Researcher: The target is a cupin domain-containing protein from unclassified Leptolyngbyaceae: MTVTWVEVTVGAQQQPHQHEPEQVYVLITGKGQMRVGDEAKEVAAGDLIYIPPQALHSIENTGDEVLSYISATTPAFDFKAFYDGAIYKLLT

The starting nanobody, numbered sequentially along its chain, is: QVQLVESGGGLVQAGGSLRLSCAASGSISRIYEMGWYRQAPGKQRELVAAINDGDIRIYADSVKGRFTLSRDNAKNTVYLQMNSLKPEDTAVYYCNVYSDSDYWGQGTQVTVSS

Folding the sequences together gives this model.
């Protein structure tokens, strides 16, 4: 299992992406708009979001403070491969 | 080609601080991500901290609250402020820049004595 801390500044957005490992986000601060597949929901500190394998997902900071969350990914995932080009290659 | 200049490593006592810097130069079209990875002897290289062009910052769980990543876009430079250092932070720290491909620094040794 790979665990990381993510910070999204006010007005910033994690670009849509997908990957084989399943994932959960646990929101720690702030609020945002979360998309998983065809679903979209407002999310806030204390919320848990499950992201199934290969589900397209993104999160946007819609609040007035830093949006932060814990990301836990199973099986263990090399973060470099997770962020390395996969998001940008899918979007370009 | 993109060239990476790393600095700031060294030997420090547990509880101490170090600041790493990494400047990217050369033929740079666009930087998508900059950050730091580390590798201890006998272990796999692991993420320490990274920032992308969308202002998303990522930290390994083991360093959150102790390490702070910052960026100077005008200088294509990333800084890693390492506070409250522990012996388990001992590793070679590598700067990574993703642009038209992945570029890696030669590495800088950080040694934390107990």
């Amino acid at each position: 299992m790979t665990v990381t801390w993510v910070e999204v500044t006010v007005g910033a957005q994690q670009q849509p992406h997908q990957h084989e490992p399943e994932q959960v986000y646990v929101l720690i601060t702030g609020k945002g708009q979360m998309r998983v597949g065809d679903e979209a929901k407002e999310v806030a500190a204390g919320d848990l979001i499950y992201i199934p394998p290969q589900a397209l997902h993104s999160i946007e900071n819609t609040g007035d403070e830093v949006l932060s969350y814990i990301s836990a990914t199973t099986p263990a995932f090399d973060f470099k491969a997770f962020y390395d080009g996969a998001i940008y290659k899918l979007l370009t | 080609q993109v060239q990476l200049v790393e600095s700031g490593g060294g030997l420090v006592q547990a509880g101490g601080s170090l600041r790493l810097s990494c400047a990217a130069s050369g033929s740079i079209s666009r930087i998508y991500e900059m950050g730091w990875y580390r590798q201890a002897p006998g272990k796999q290289r692991e993420l320490v901290a990274a920032i992308n062009d969308g202002d998303i910052r990522i930290y390994a769980d083991s360093v959150k609250g102790r390490f702070t990543l910052s960026r100077d876009n005008a200088k294509n430079t990333v800084y890693l402020q390492m506070n409250s250092l522990k012996p388990e932070d001992t590793a070679v720290y590598y700067c990574n820049v993703y642009s038209d491909s992945d570029y890696w620094g030669q590495g800088t040794q950080v040694t934390v004595s107990s």

Modeller: However believable they look, all the structures and binding effects here are computed, not measured.

Researcher: What does Asn96Gln do in the binder's CDR3?

Modeller: The modelled interaction stays about the same. Asn96 hydrogen-bonds to target Lys80, whereas the longer glutamine finds no lasting partner and the binder repositions. That bond appears dispensable.

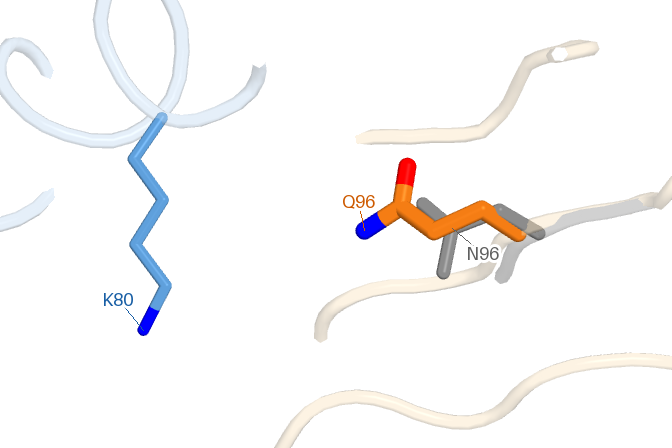
Asn96Gln near Lys80, with the old side chain gray, the new one orange and target residues blue. Dashes in these pictures mark polar contacts in a single prediction; the discussion ignores those that don't recur across predictions.

Researcher: And Tyr98Ser, in the same loop?

Modeller: It makes little difference to the modelled interaction. The tyrosine rests against target Tyr88, while serine only grazes target Lys80, so the aromatic pairing seems to contribute little here.

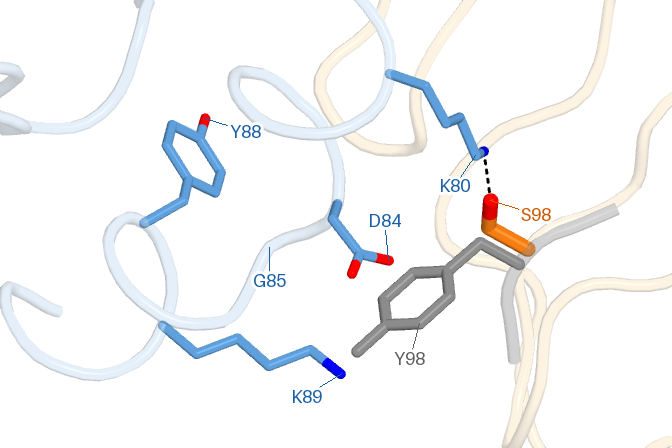
Tyr98Ser with target Lys80, Asp84, Gly85, Tyr88 and Lys89.

Researcher: What about Gly54Ala in CDR2?

Modeller: The modelled interaction holds level. Glycine brushes target Ala12, and alanine also brushes Gln13, probably too lightly to matter.

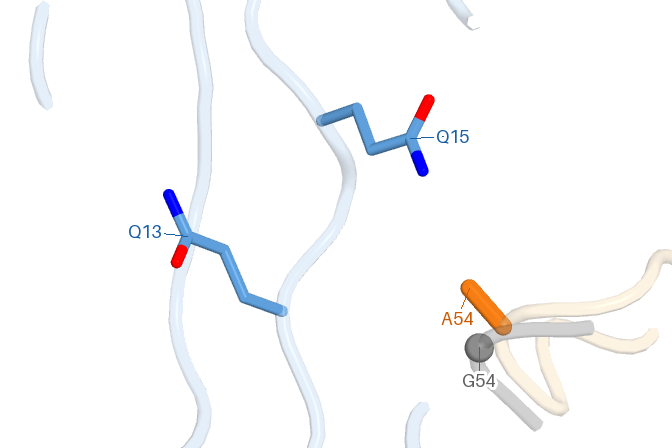
Gly54Ala beside target Gln13 and Gln15.

Researcher: How does Tyr32Met in CDR1 fare?

Modeller: About as well as the starting design, in the prediction. Methionine gives up the ring's contact with target Tyr88 without finding another. Binder Tyr98 meanwhile meets target Lys89, which may compensate.

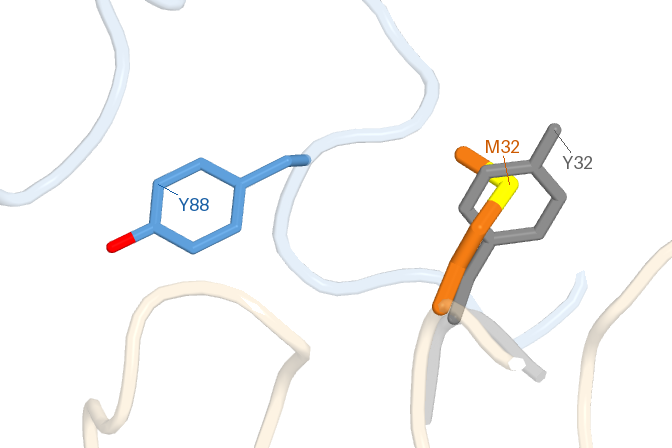
Tyr32Met near target Tyr88.

Researcher: Suppose CDR2 takes Asp53Glu and Arg57His together.

Modeller: The modelled interaction is essentially unchanged. Neither acid at 53 engages the target consistently. Histidine keeps Arg57's main-chain hydrogen bond to the backbone of target Glu7, a bond that needs no particular side chain.

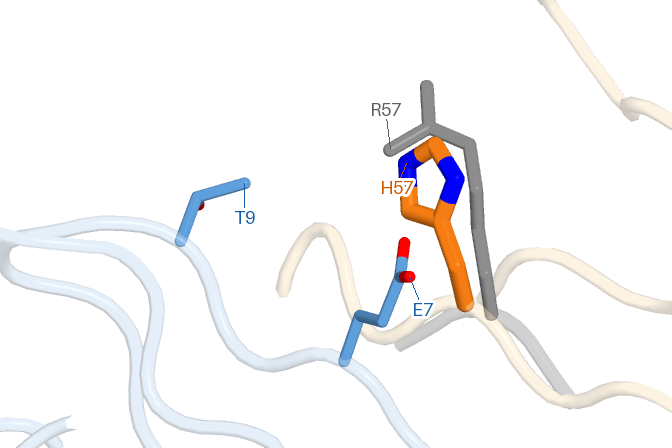
Arg57His with target Glu7 and Thr9.

Researcher: What if Glu33Gln removes a charge from CDR1?

Modeller: No real change shows in the modelled interaction. Glu33 only skims target Lys80 and Tyr83, so there is presumably little to lose when glutamine lets go. Binder Asp61 also parts from target Val3.

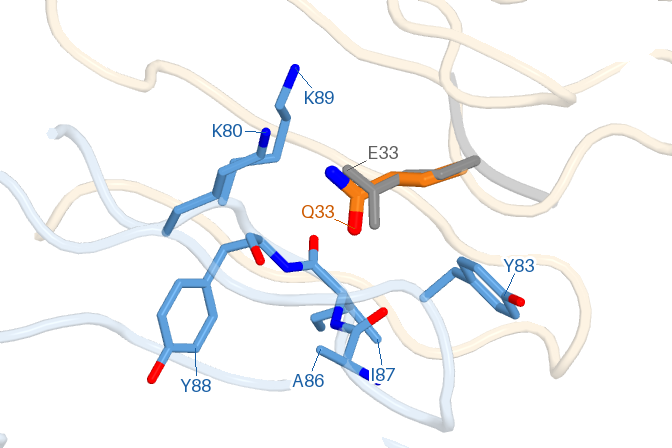
Glu33Gln with target Lys80, Tyr83 and Ala86 through Lys89.

Researcher: How about Asp53Val with Asp55Val?

Modeller: The modelled interaction comes out much the same. Position 53 stays unengaged. Asp55 lies against target Thr9, while Val55 hydrogen-bonds to it through the backbone and reaches Ala12. Binder Asp61 gains a backbone bond to target Val3, but binder Leu47 leaves target Phe79, so gains and losses may cancel.

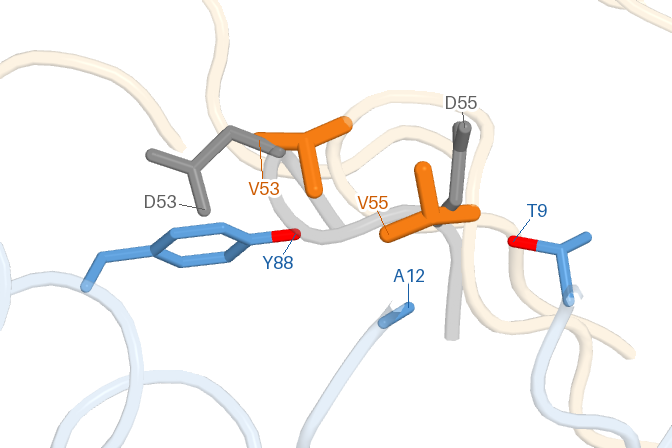
Asp55Val and Asp53Val with target Thr9, Ala12 and Tyr88.

Researcher: What comes of Gly54Asn plus Tyr59Trp in CDR2?

Modeller: The modelled interaction gets stronger, and this design becomes the reference. Trp59 keeps the tyrosine's backbone bond to target Trp5 and adds side-chain contact with Trp5 and Glu7. Asn54 extends glycine's faint touch on target Ala12 to Gln13 and Gln15, while binder Asp55 leaves target Thr9. The broad indole covering the target's strand is a plausible cause, but neither replacement appears alone.

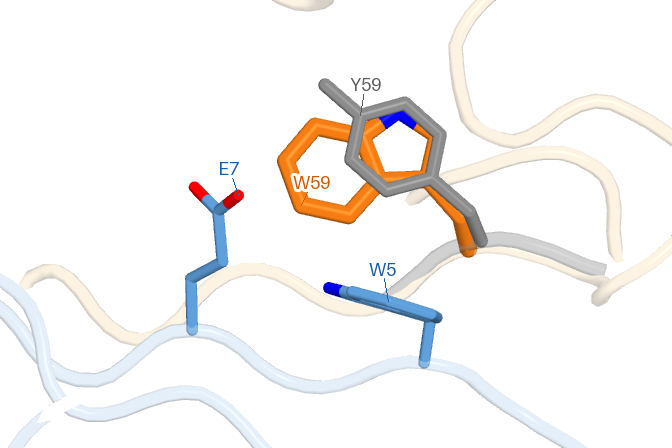
Tyr59Trp beside target Trp5 and Glu7.

Researcher: With those carried forward, what does the neighbouring Ile58Leu do?

Modeller: It makes the modelled interaction weaker. Both isomers contact target Thr4 and Val6, yet the binder settles differently with leucine. Isoleucine's beta-branched shape may suit strand pairing better, though the contacts alone don't explain the loss.

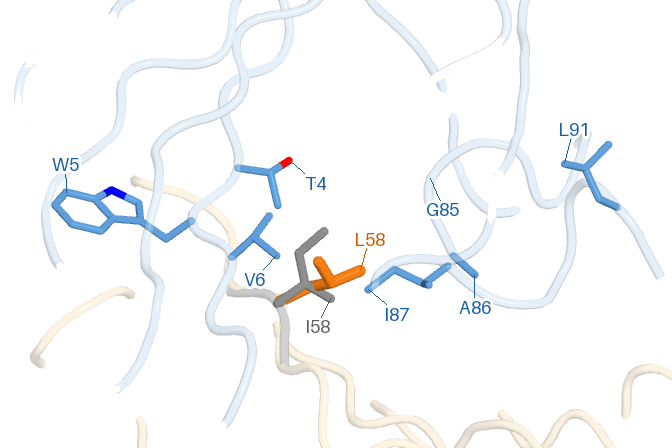
Ile58Leu with target Thr4 through Val6, Gly85 through Ile87, and Leu91.

Researcher: And Tyr32Trp combined with Ile56Met?

Modeller: The modelled interaction roughly matches the reference, which stays. Position 32 trades target Tyr88 for Thr92. Met56 retains isoleucine's contacts with target Val8 and Gln14 and adds Val6. Binder Asn54 bonds to target Gln13's backbone, and binder Asp55 returns to target Thr9. Extra contacts evidently don't guarantee a predicted gain.

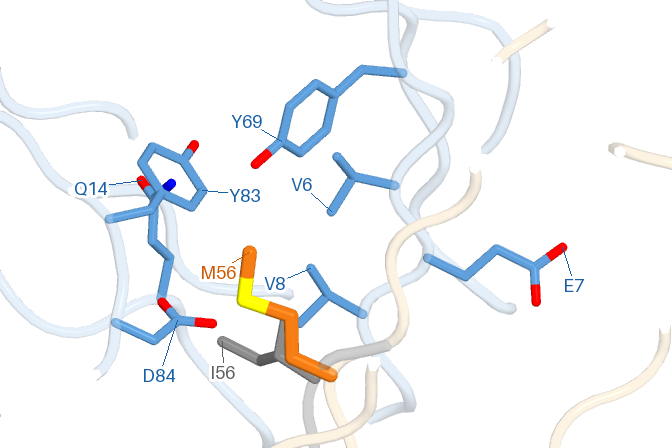
Ile56Met with target Val6 through Val8, Gln14, Tyr69, Tyr83 and Asp84.

Researcher: What happens with Asn52Thr in CDR2?

Modeller: A stronger modelled interaction results, so Thr52 joins the reference. Asparagine has no stable partner, while threonine lightly meets target Tyr88. Binder Asp55 regains target Thr9, and framework Trp104 reaches target Lys80. With so little direct contact, threonine may act by steadying the loop.

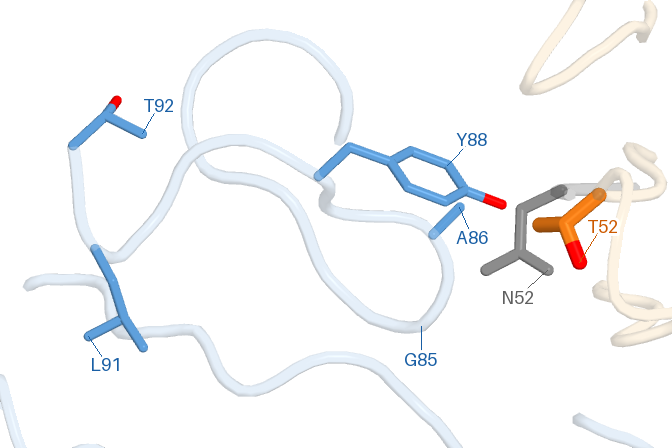
Asn52Thr with target Gly85, Ala86, Tyr88, Leu91 and Thr92.

Researcher: How does that reference respond to Asp55Tyr?

Modeller: Its modelled interaction weakens, so aspartate stays. Asp55 touches target Thr9 and hydrogen-bonds to it through the binder's backbone. Tyrosine keeps the touch but loses the bond, perhaps because its ring fits this turn poorly.

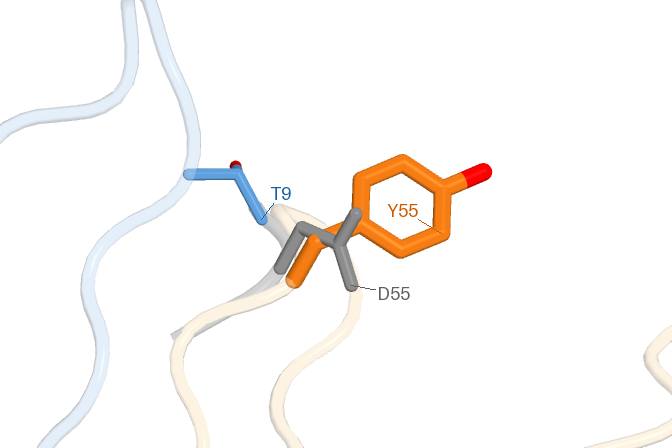
Asp55Tyr beside target Thr9.

Researcher: Back in CDR3, what about Asn96Arg?

Modeller: The modelled interaction strengthens, making this the reference. Asparagine's bond to target Lys80 gives way to arginine bonding with the backbone of target Gly85 and lying against Ile87. Arginine suits both jobs, with a long aliphatic stem and a tip that donates hydrogen bonds.

Binder Leu47, Ile58 and Tyr98 pick up target Leu91, Thr92 and Ala86, respectively. Target Lys80 loses its salt bridge with binder Asp102 and its contact with binder Trp104. I infer that a closer fit to the target's C-terminal stretch outweighs those losses.

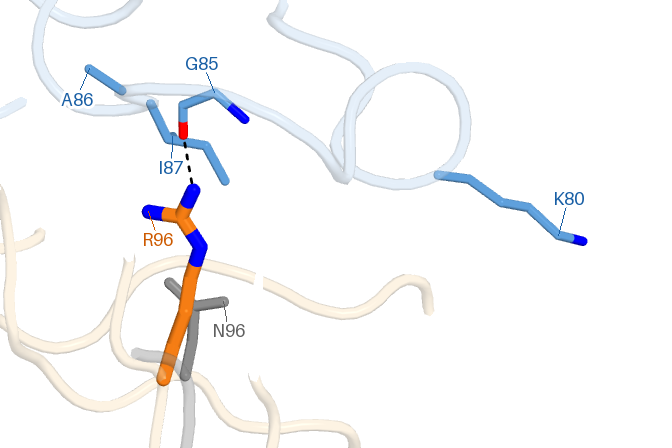
Asn96Arg with target Lys80, Gly85, Ala86 and Ile87.

Researcher: With Arg96 in place, what does Asp55Thr do?

Modeller: The modelled interaction is weaker, and the reference stands. Threonine keeps the contact with target Thr9 and adds a backbone hydrogen bond to it, but the binder moves. Binder Asp102 recovers its salt bridge with target Lys80, while binder Glu33 loses bonds to the backbone of target Ile87 and Tyr88, plus its packing against Tyr88. That distant loss may outweigh the local gain.

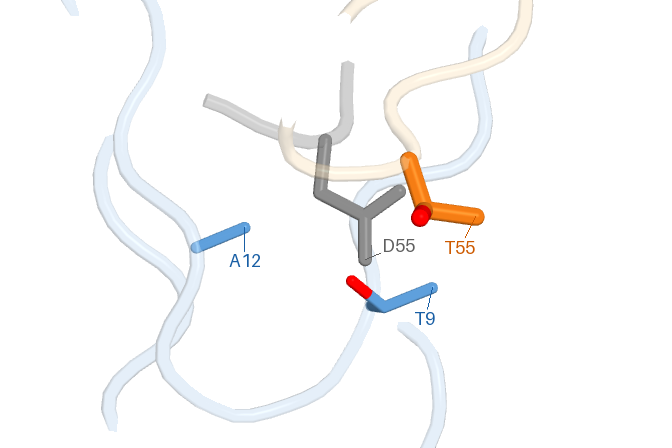
Asp55Thr with target Thr9 and Ala12.

Researcher: And Tyr98Leu in CDR3?

Modeller: Leucine weakens the modelled interaction, so it is not kept. The tyrosine now covers target Gly85 and Ala86, which leucine hardly reaches, and binder Glu33 again loses its hold on target Ile87 and Tyr88. Serine was tolerated earlier, so the flat ring seems to matter once this stretch is engaged.

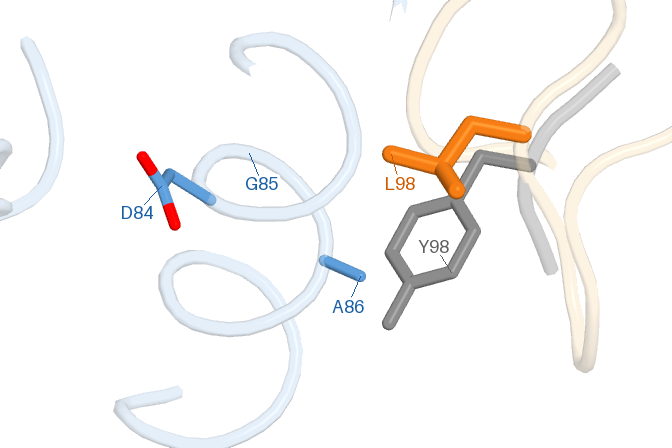
Tyr98Leu with target Asp84, Gly85 and Ala86.

Researcher: What about Arg57His together with Asp102Thr in CDR3?

Modeller: The modelled interaction becomes far weaker. His57 preserves the backbone bond to target Glu7. Asp102 touches target Asp84 and bonds to its backbone despite their like charges, whereas threonine transfers both contacts to Tyr83. Binder Glu33 gains target Ala86 but loses Tyr88, and binder Asp61 loses its backbone bond to target Val3. The earlier tolerance of His57 points toward Thr102, but that was a different background, so the cause remains uncertain.

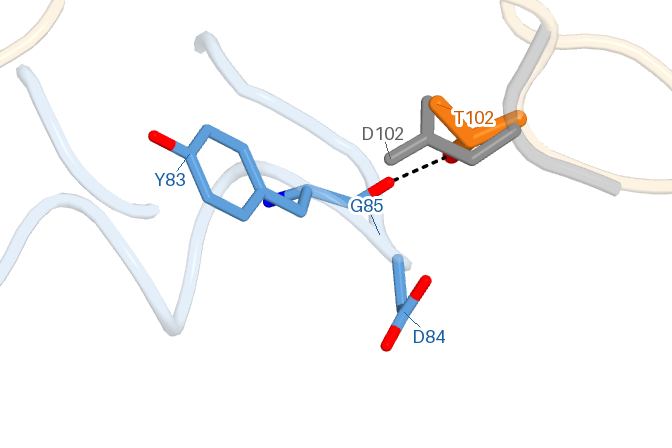
Asp102Thr with target Tyr83, Asp84 and Gly85.

Researcher: Which design is best overall?

Modeller: The one carrying Asn52Thr, Gly54Asn, Tyr59Trp and Asn96Arg. Its modelled interaction is far stronger than the starting design's, and its interface is predicted with confidence.

Its sequence is: QVQLVESGGGLVQAGGSLRLSCAASGSISRIYEMGWYRQAPGKQRELVAAITDNDIRIWADSVKGRFTLSRDNAKNTVYLQMNSLKPEDTAVYYCRVYSDSDYWGQGTQVTVSS

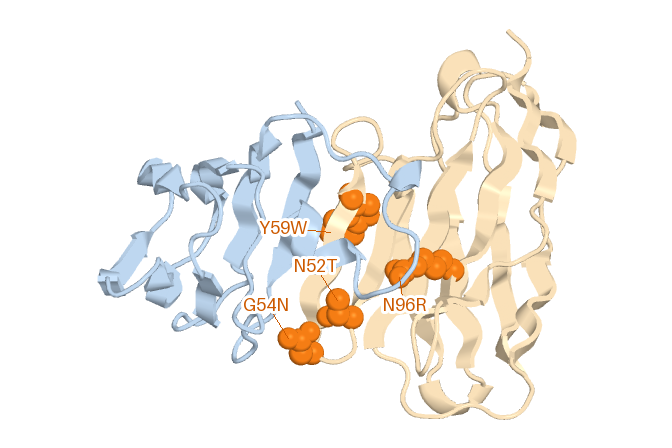
The final complex, with the target pale blue, the binder pale orange and side chains that differ from the start as orange spheres.

Researcher: What does this target want from a binder?

Modeller: The predictions favor gripping both its N-terminal strand and its C-terminal stretch. Along the strand, binder Arg57, Trp59 and Asp61 pair through their backbones with target Glu7, Trp5 and Val3, and binder Lys64 forms a salt bridge with Glu7. The preferred side chains are isoleucine at 58, aspartate at 55, and tryptophan at 59 together with asparagine at 54.

At the C-terminal stretch, they favor long, hydrogen-bonding arginine at binder position 96, a flat aromatic at 98 and compact threonine at 52. Binder Glu33 and Asp102 bond to the target's backbone there, while framework Tyr37, Leu47 and Trp104 provide hydrophobic cover.

They disfavor leucine at 58 or 98, tyrosine or threonine at 55, and His57 combined with Thr102. Contact with target Lys80 looks expendable, but avoid loosening binder Glu33 from target Tyr88, a loss that repeatedly accompanies weaker predicted binding.